Biochemist: The site on this Death-on-curing protein from Pseudomonadota is mostly helical and mixes greasy side chains with charged ones. How does an antibody Fv cover the first kind without stranding the second away from water?

The target sequence: MSSWRWIRADLVYAVHEIQLARHGGLDGIRDKNAVESALARPEQLDAYGNPKPDTADLAAAYAYGFARNHGFSDGNKRTAWVIARVFLADNGLSLQFSEIDAIHTMESVANGSLEEKQLADWFRQRIV

The starting Fv: VH: QVQLVQSGAEVKKPGASVKVSCKASGYTFTDYFIHWVRQAPGQGLEWVGWINPDNGNTFYAQKFRGRVTMTRDTSISTAYMELSRLRSDDTAVYYCARDLDSLGFLSMVLDPWGRGTLVTVSS VL: QAVLTQPPSVSGAPGQRVTISCTGSSSDLVFILGAHWYQQLPGTAPKLLIYENNKRASGVPDRFSGSKSGTSASLAITGLQAEDEADYYCQSFLFLSDLLVFGGGTQLTVL

Backbone model:
């Protein structure tokens, strides 16, 4: 069984700093334990999940975890989205999506109106 | 229809400053970042930095920090790049280009490009 | 500092296929969200040709194609035409250093 290429912590820090520099927001990562928890969750799903998670489930776990860890800041949503995109791309998968739809979807994750499984379905419909 | 129109060629002496303009049309100016890229004669492309026209935030390649300032005027949809303490090796064509990434998704794809502004620094 | 390496020149006859390589380092996380390619005709500004590895910009003919494998990207031109004679640049965003970087450029000559 092939293992997935997992997201590295230094990439998360870099992406977050870039998003803050571009769009504003509070400096830095507030909680290192929250970052570690968000990084660990997709690997735990892969190890223990039944049924076995697919790449859409894993991308959603990343995006949901990072979007929820820092509340409703746009910087957190953008970071979450980029990390999920990087996971899919680094594992050889492409997404087709409209940017407006992606924003509305990530806003819905951040405000609690979209559940992680629904986010996984959203990714699954757009992976090519 | 989407266009970036740049100011005309400049000739400067070492130690002077130059300010190049880039007027956008055919799209909502504040939705897309503007990048500046230069090309010395016979050389490749060298990224200078970007500006977010919505909030004015900038980021510069390390080589240019302390000498470059990027600004914009949203009322006329125009971005500017000013380079100070000019040296002869700053002689180049300076391009502005639009980043297609309007939503912060980090694709960093540049389309379209302005035609370029030749800046010549000679004593 | 990160470098995207392209051959300085390639050539082909009309109708032939040519490829242009662009290689970076895994330590720089090159091409994570895509390799991009620009065409610069003599005396003109660069123009977007291929983005996100294999997506063609508007108006680009399908004889231009792109691919990526790891830290290596490739631009292919089939049915080579005289008007394809240009300089070609690859480009990446480097996440760990927050840099936009171009390859050194490849001069394509059509014989």
């Amino acid at each position: 069984m092939s293992s997935w290429r997992w997201i590295r912590a230094d990439l998360v820090y870099a992406v977050h700093e870039i998003q803050l520099a571009r769009h504003g927001g509070l400096d830095g990562i507030r909680d290192k334990n929250a970052v570690e928890s968000a990084l660990a969750r997709p690997e735990q799903l892969d190890a223990y999940g039944n049924p076995k998670p697919d790449t859409a489930d894993l991308a959603a776990a990343y995006a949901y975890g990072f979007a929820r860890n820092h509340g409703f800041s746009d910087g957190n949503k953008r970071t979450a989205w980029v990390i999920a995109r990087v996971f899919l791309a680094d594992n050889g998968l492409s997404l087709q999506f409209s940017e407006i739809d992606a924003i509305h979807t990530m806003e819905s994750v951040a405000n609690g109106s979209l559940e992680e499984k629904q986010l996984a379905d959203w990714f699954r419909q757009r992976i090519v | 229809q989407v266009q970036l129109v740049q100011s005309g060629a400049e000739v400067k002496k070492p130690g002077a400053s130059v300010k190049v303009s880039c007027k956008a049309s055919g799209y909502t100016f504040t939705d897309y970042f503007i990048h500046w890229v230069r090309q010395a004669p016979g050389q490749g492309l060298e990224w200078v930095g970007w500006i977010n026209p919505d909030n004015g935030n900038t980021f510069y390649a390390q080589k240019f920090r302390g000498r470059v300032t990027m600004t914009r005027d949203t009322s006329i949809s125009t971005a500017y790049m000013e380079l100070s303490r000019l040296r002869s090796d700053d002689t180049a064509v300076y391009y502005c280009a639009r980043d297609l990434d309007s939503l912060g998704f980090l694709s960093m794809v540049l389309d379209p490009w302005g035609r370029g502004t030749l800046v010549t620094v000679s004593s | 500092q990160a470098v995207l390496t392209q051959p300085p020149s390639v050539s082909g006859a009309p109708g032939q296929r040519v490829t242009i390589s662009c290689t970076g380092s895994s330590s720089d996380l090159v091409f994570i969200l895509g390799a991009h390619w620009y065409q610069q005709l003599p005396g003109t500004a660069p123009k977007l040709l291929i983005y996100e590895n294999n997506k063609r910009a508007s108006g680009v003919p399908d004889r231009f194609s792109g691919s990526k494998s790891g830290t290596s990207a490739s631009l292919a031109i089939t049915g080579l035409q005289a008007e394809d004679e240009a300089d070609y640049y690859c480009q990446s965003f480097l996440f760990l250093s927050d840099l936009l970087v171009f390859g050194g450029g490849t001069q394509l000559t059509v014989l």

Structural biologist: We can compare variants round by round. All structures and binding outcomes here are predicted rather than measured. H: and L: mark the binder's heavy and light chains, target residues have no prefix, and numbering runs sequentially along each chain.

Biochemist: How does L:F95->L, in CDR-L3, alter the interaction?

Structural biologist: The predicted interaction is enhanced, and this becomes the running best. Phenylalanine lies against the target's L11, V15, V82 and V86, while leucine keeps only L11 and V15. Lost contacts don't explain a gain, though the smaller side chain may fit this hydrophobic patch more comfortably.

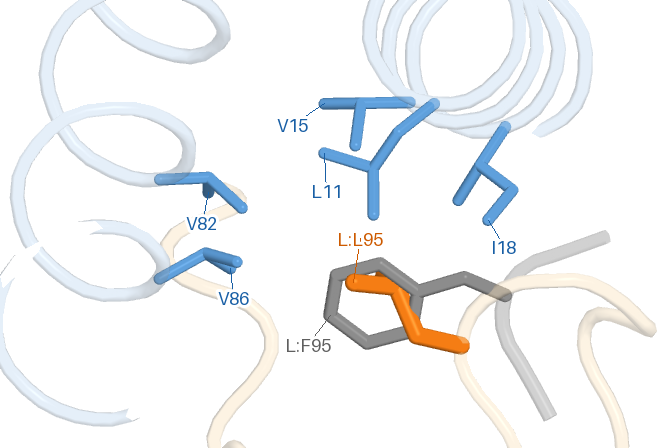
L:F95->L beside L11, V15, I18, V82 and V86, with the old side chain gray, the new one orange and target residues blue. These views use one predicted model apiece and draw its polar contacts as dashes; a bond that most other predictions lack is treated as absent in the text.

Biochemist: Is H:M108->Y, in CDR-H3, affinity-enhancing, reducing or neutral?

Structural biologist: Neutral in the prediction, so methionine stays. Both side chains rest against R22. Tyrosine adds a hydrogen bond to it, and L:K55 gains one to the backbone of the target's L95. Such bonds may only repay the cost of displacing water.

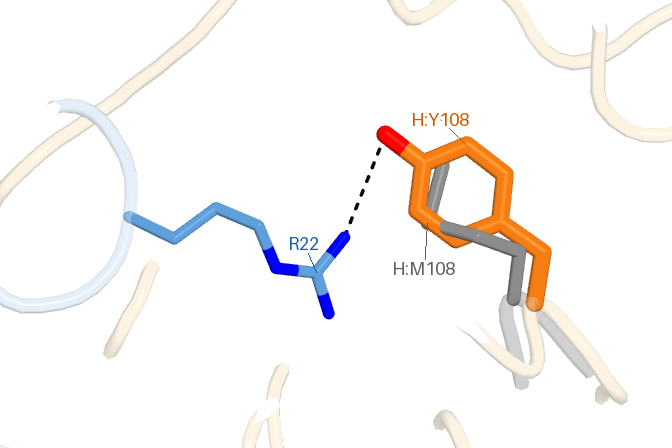
H:M108->Y with the target's R22.

Biochemist: Is H:N57->S, in CDR-H2, bad news for binding?

Structural biologist: Yes, it is predicted to be. Asparagine hydrogen-bonds to the backbone of A21, whereas serine only grazes that residue. Serine is polar too, but probably too short to make the bond.

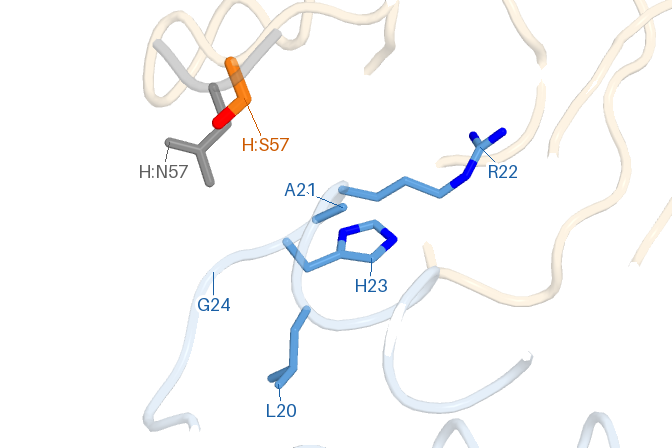
H:N57->S alongside target residues L20 through G24.

Biochemist: Good or bad for binding: H:N55->L, in the same loop?

Structural biologist: Neither, as modelled, so the running best stands. Asparagine's hydrogen bond to the R22 backbone gives way to leucine packing against H23, while H:N57 picks up a bond to that backbone. The neighbour plausibly covers the loss.

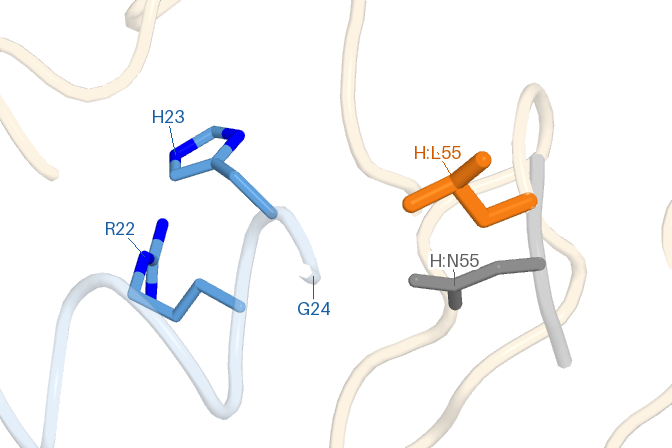
H:N55->L near the target's R22, H23 and G24.

Biochemist: Would H:N52->W, also in CDR-H2, outcompete the running best?

Structural biologist: No, it is expected to lose by a wide margin. Asparagine hydrogen-bonds to the R22 backbone. With tryptophan, the binder cannot be placed reliably on the target, so I can't describe new contacts. My guess is that the large ring doesn't fit where the small amide sits.

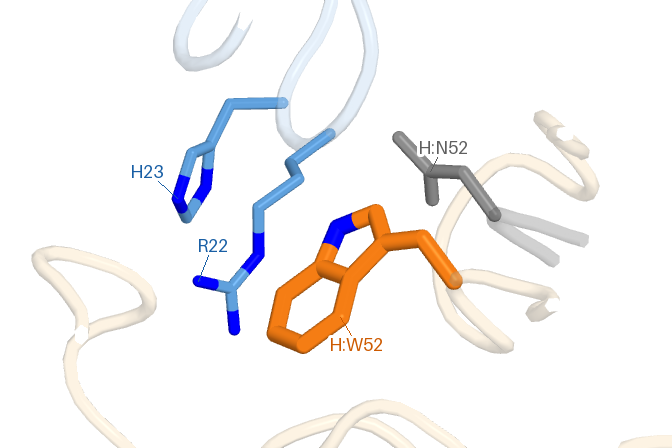
H:N52->W with the target's R22 and H23.

Biochemist: Which binds more tightly, the H:N52->Q variant or the running best?

Structural biologist: The running best, by prediction. Glutamine keeps the amide but loses the bond to R22, only brushing R22 and H23. A new bond from the H:F105 backbone to R85 doesn't rescue it. Both replacements at H:N52 are larger than asparagine, which suggests that reach matters as well as chemistry.

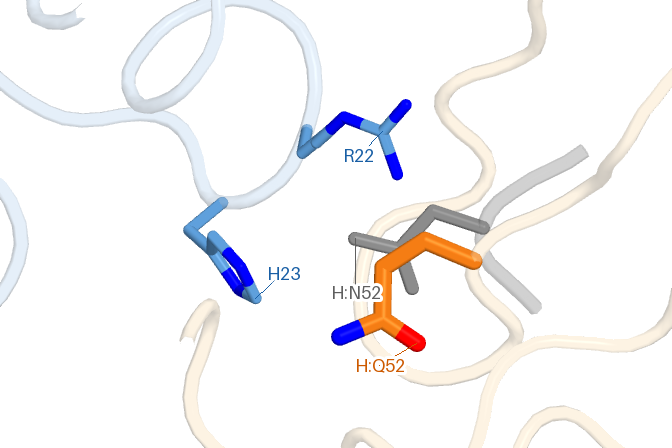
H:N52->Q beside the target's R22 and H23.

Biochemist: What does H:L103->W, in CDR-H3, do to the interaction?

Structural biologist: It enhances the computed interaction and is carried forward. Leucine touches E99 and I103. Tryptophan spreads across K77, R78, W81, I103 and M106, with its backbone hydrogen-bonded to H23 and R78. A broad indole suits both nonpolar residues and the long stems of lysine and arginine, which probably explains the gain. Nearby, H:F105 gains contact with F97, and H:L106 with Q19. H:S102 loses its hydrogen bond to E99, but H:D101 also escapes that residue's like charge.

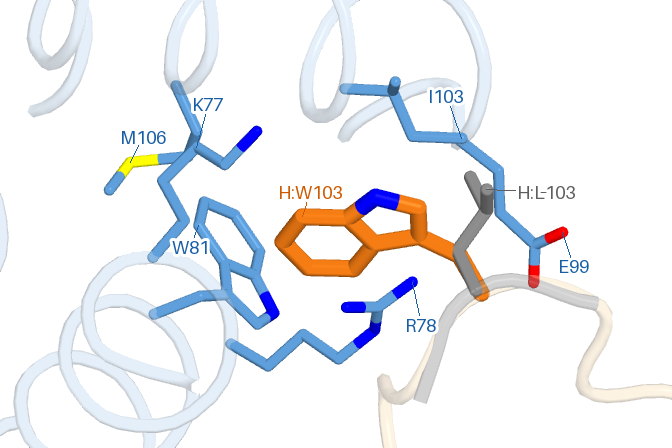
H:L103->W among the target's K77, R78, W81, E99, I103 and M106.

Biochemist: How would you categorise the neighbouring substitution, H:G104->H?

Structural biologist: As strongly affinity-reducing in the prediction. The backbone hydrogen bond to Q19 survives and histidine adds contact with H23, but H:W103 loses its packing against W81. Glycine allows tight turns and close approach, so a side chain here may unseat its neighbour.

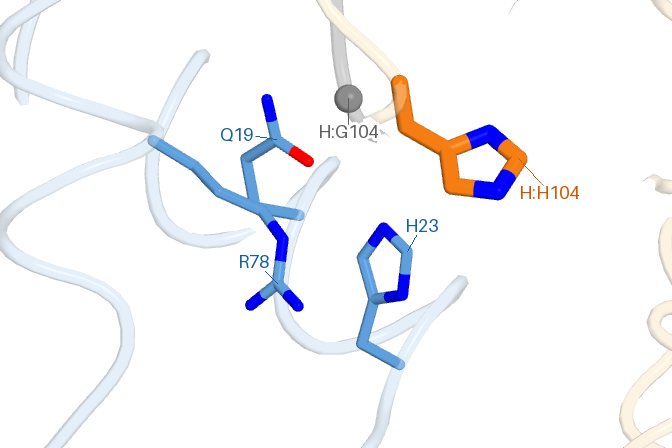
H:G104->H with the target's Q19, H23 and R78.

Biochemist: Is L:L33->W, in CDR-L1, bad news?

Structural biologist: Neither good nor bad for predicted binding, so leucine stays. In the running best it only skims V82, R85 and V86. Tryptophan settles against them, and L:E52 gains a salt bridge with R85. However, L:I32 loses contact with D90, and L:L95 with L11, so gains and losses seem to cancel.

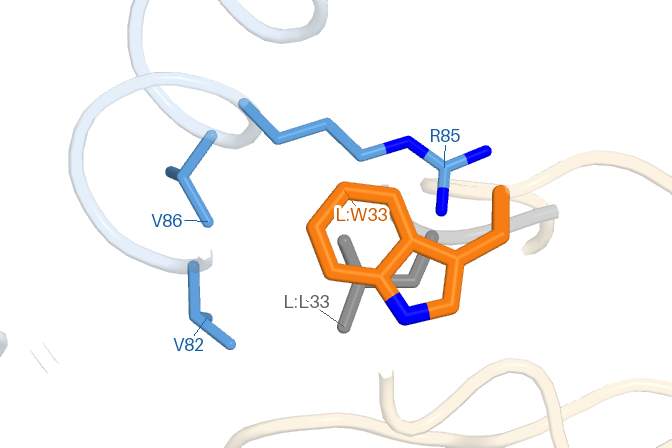
L:L33->W beside the target's V82, R85 and V86.

Biochemist: Back in CDR-H3, is H:F105->V good or bad for binding?

Structural biologist: Bad, as computed. Phenylalanine nestles among W81, F97, E99, A102 and I103. Valine instead lies against Q19, R78 and V82, its backbone bonding to Q19 and R22. The H:G104 backbone switches from Q19 to R22 and H23, H:L106 leaves I18 and Q19, and H:D101 again approaches the negative E99. The aromatic ring appears to hold the loop in position.

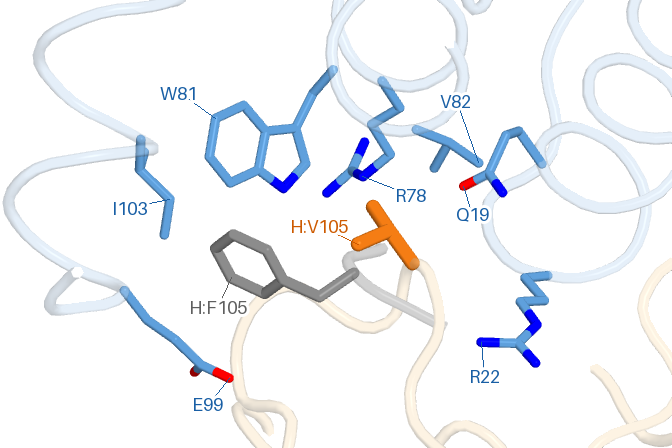
H:F105->V with the target's Q19, R22, R78, W81, V82, E99 and I103.

Biochemist: Would L:F93->Y, in CDR-L3, outcompete the running best?

Structural biologist: Plausibly not; the predictions look evenly matched, and phenylalanine remains. It makes only glancing contact with I18 and R22, and tyrosine just grazes I18. The hydroxyl finds no partner on the target, and L:L95 slips off L11 at no evident cost.

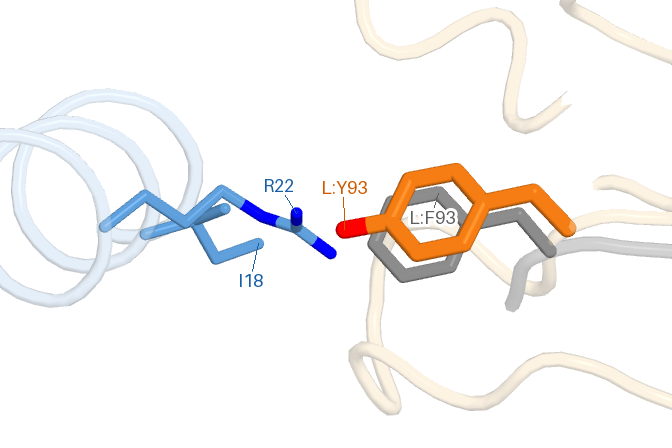
L:F93->Y near the target's I18 and R22.

Biochemist: Compare L:I32->W, in CDR-L1, with the running best. Which binds more tightly?

Structural biologist: The running best is expected to. Isoleucine covers V86, A89 and D90, whereas tryptophan meets V82 and V86, giving up the end of that helix. The compact, branched side chain seems the better match for this surface.

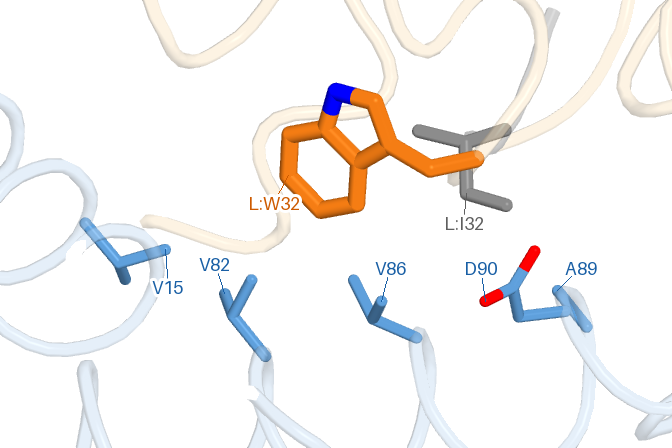
L:I32->W with the target's V15, V82, V86, A89 and D90.

Biochemist: How does H:G104->W, in CDR-H3, alter the interaction?

Structural biologist: The modelled interaction is greatly diminished. Glycine's backbone bond to Q19 disappears, and the new ring takes up K77, R78, W81, I103 and M106, the surface H:W103 occupies in the running best. H:W103 loses its packing with K77 and W81 and its backbone bond to R78, although H:S102 regains its bond to E99. As with histidine, bulk here apparently dislodges the neighbour.

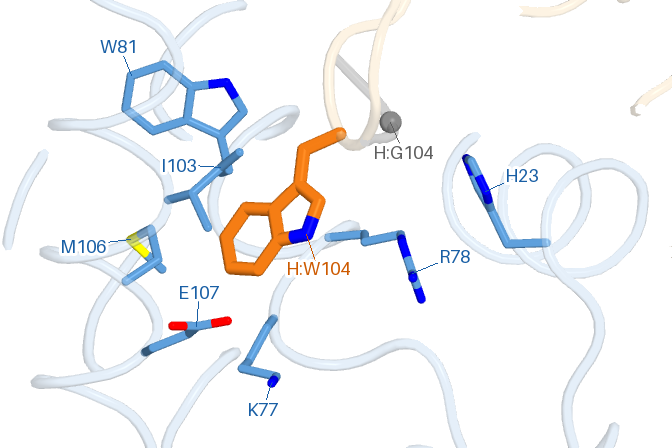
H:G104->W among the target's H23, K77, R78, W81, I103 and M106.

Biochemist: In CDR-H2, does H:N57->E count as affinity-enhancing, reducing or neutral?

Structural biologist: Affinity-reducing, by prediction. The bond to the A21 backbone goes, and glutamate hardly meets that residue. H:N55 also loses its bond to R22, and H:F33 its contact with H23. New packing of H:W50 against A21, and of L:F93 and L:L99 against I18, doesn't compensate, and L:L96 leaves L11. Charged glutamate cannot donate a hydrogen bond, so together with serine it suggests a need for a donor of suitable length.

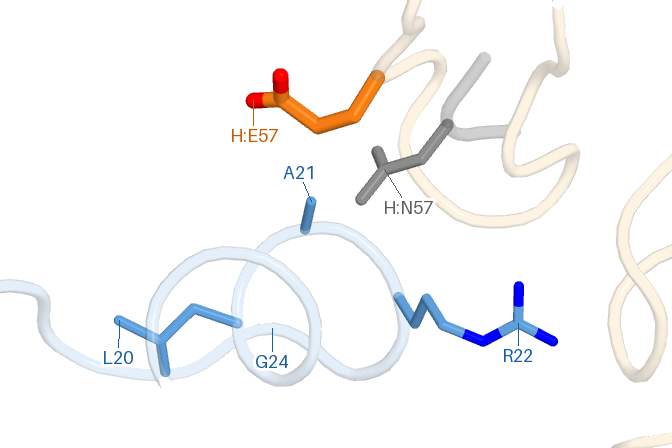
H:N57->E beside the target's L20, A21, R22 and G24.

Biochemist: Is L:D98->A, in CDR-L3, bad news for binding?

Structural biologist: No, it is predicted to be good news, and it joins the running best. Aspartate touches I18 and forms a salt bridge with R22; alanine keeps only the I18 contact. Meanwhile H:W50 gains packing with A21, L:L29 with L11, and L:F93 with I18. Holding a carboxylate beside greasy I18 may cost more than the salt bridge returns.

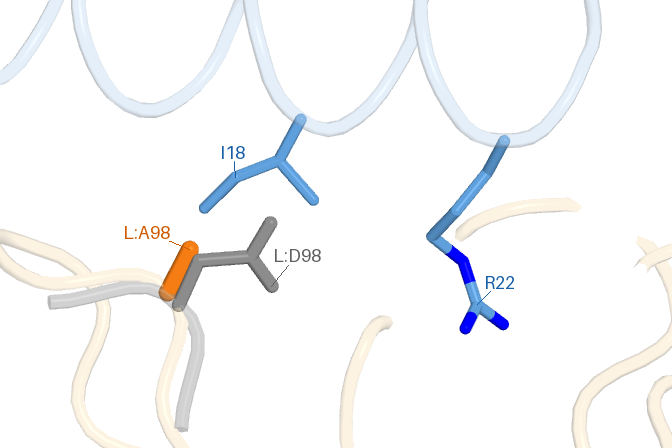
L:D98->A with the target's I18 and R22.

Biochemist: Which design comes out best overall?

Structural biologist: The one combining L:F95->L, H:L103->W and L:D98->A. It ranks far above the start, and its interface is predicted with confidence.

Its sequence: VH: QVQLVQSGAEVKKPGASVKVSCKASGYTFTDYFIHWVRQAPGQGLEWVGWINPDNGNTFYAQKFRGRVTMTRDTSISTAYMELSRLRSDDTAVYYCARDLDSWGFLSMVLDPWGRGTLVTVSS VL: QAVLTQPPSVSGAPGQRVTISCTGSSSDLVFILGAHWYQQLPGTAPKLLIYENNKRASGVPDRFSGSKSGTSASLAITGLQAEDEADYYCQSFLLLSALLVFGGGTQLTVL

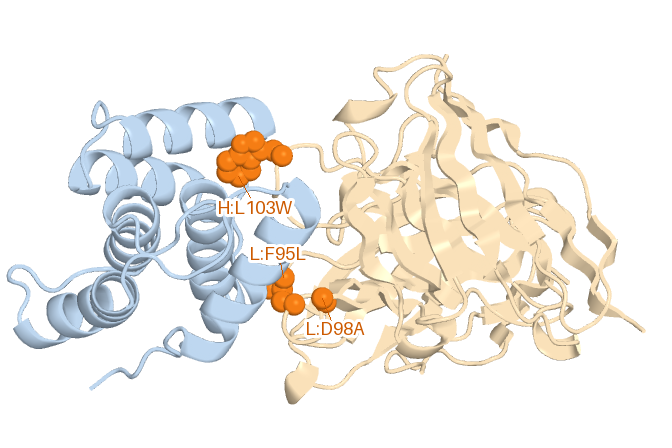
The whole final complex, with the target pale blue, the binder pale orange and the side chains from L:F95->L, H:L103->W and L:D98->A as orange spheres.

Biochemist: So what does this target want from a binder?

Structural biologist: The predictions favor two aromatic anchors in CDR-H3 with glycine between them: H:W103 against K77, R78, W81, I103 and M106, and H:F105 against W81, F97 and A102. In CDR-H2 they favor asparagines, H:N52 and H:N57, bonding to the backbone of R22 and A21. R22 itself is flanked by H:F33, H:W50 and H:M108, with H:D99 and H:D101 answering its charge. On the light chain they favor modest nonpolar side chains: L:L95 on L11 and V15, L:A98 on I18, and L:I32 on V86 and A89.

H:N55, H:M108, L:L33 and L:F93 each tolerate the one replacement tried, without benefit. The predictions argue against adding bulk at H:G104, H:N52 or L:I32, shrinking H:F105, giving up the hydrogen bond from H:N57, or putting the carboxylate back beside I18.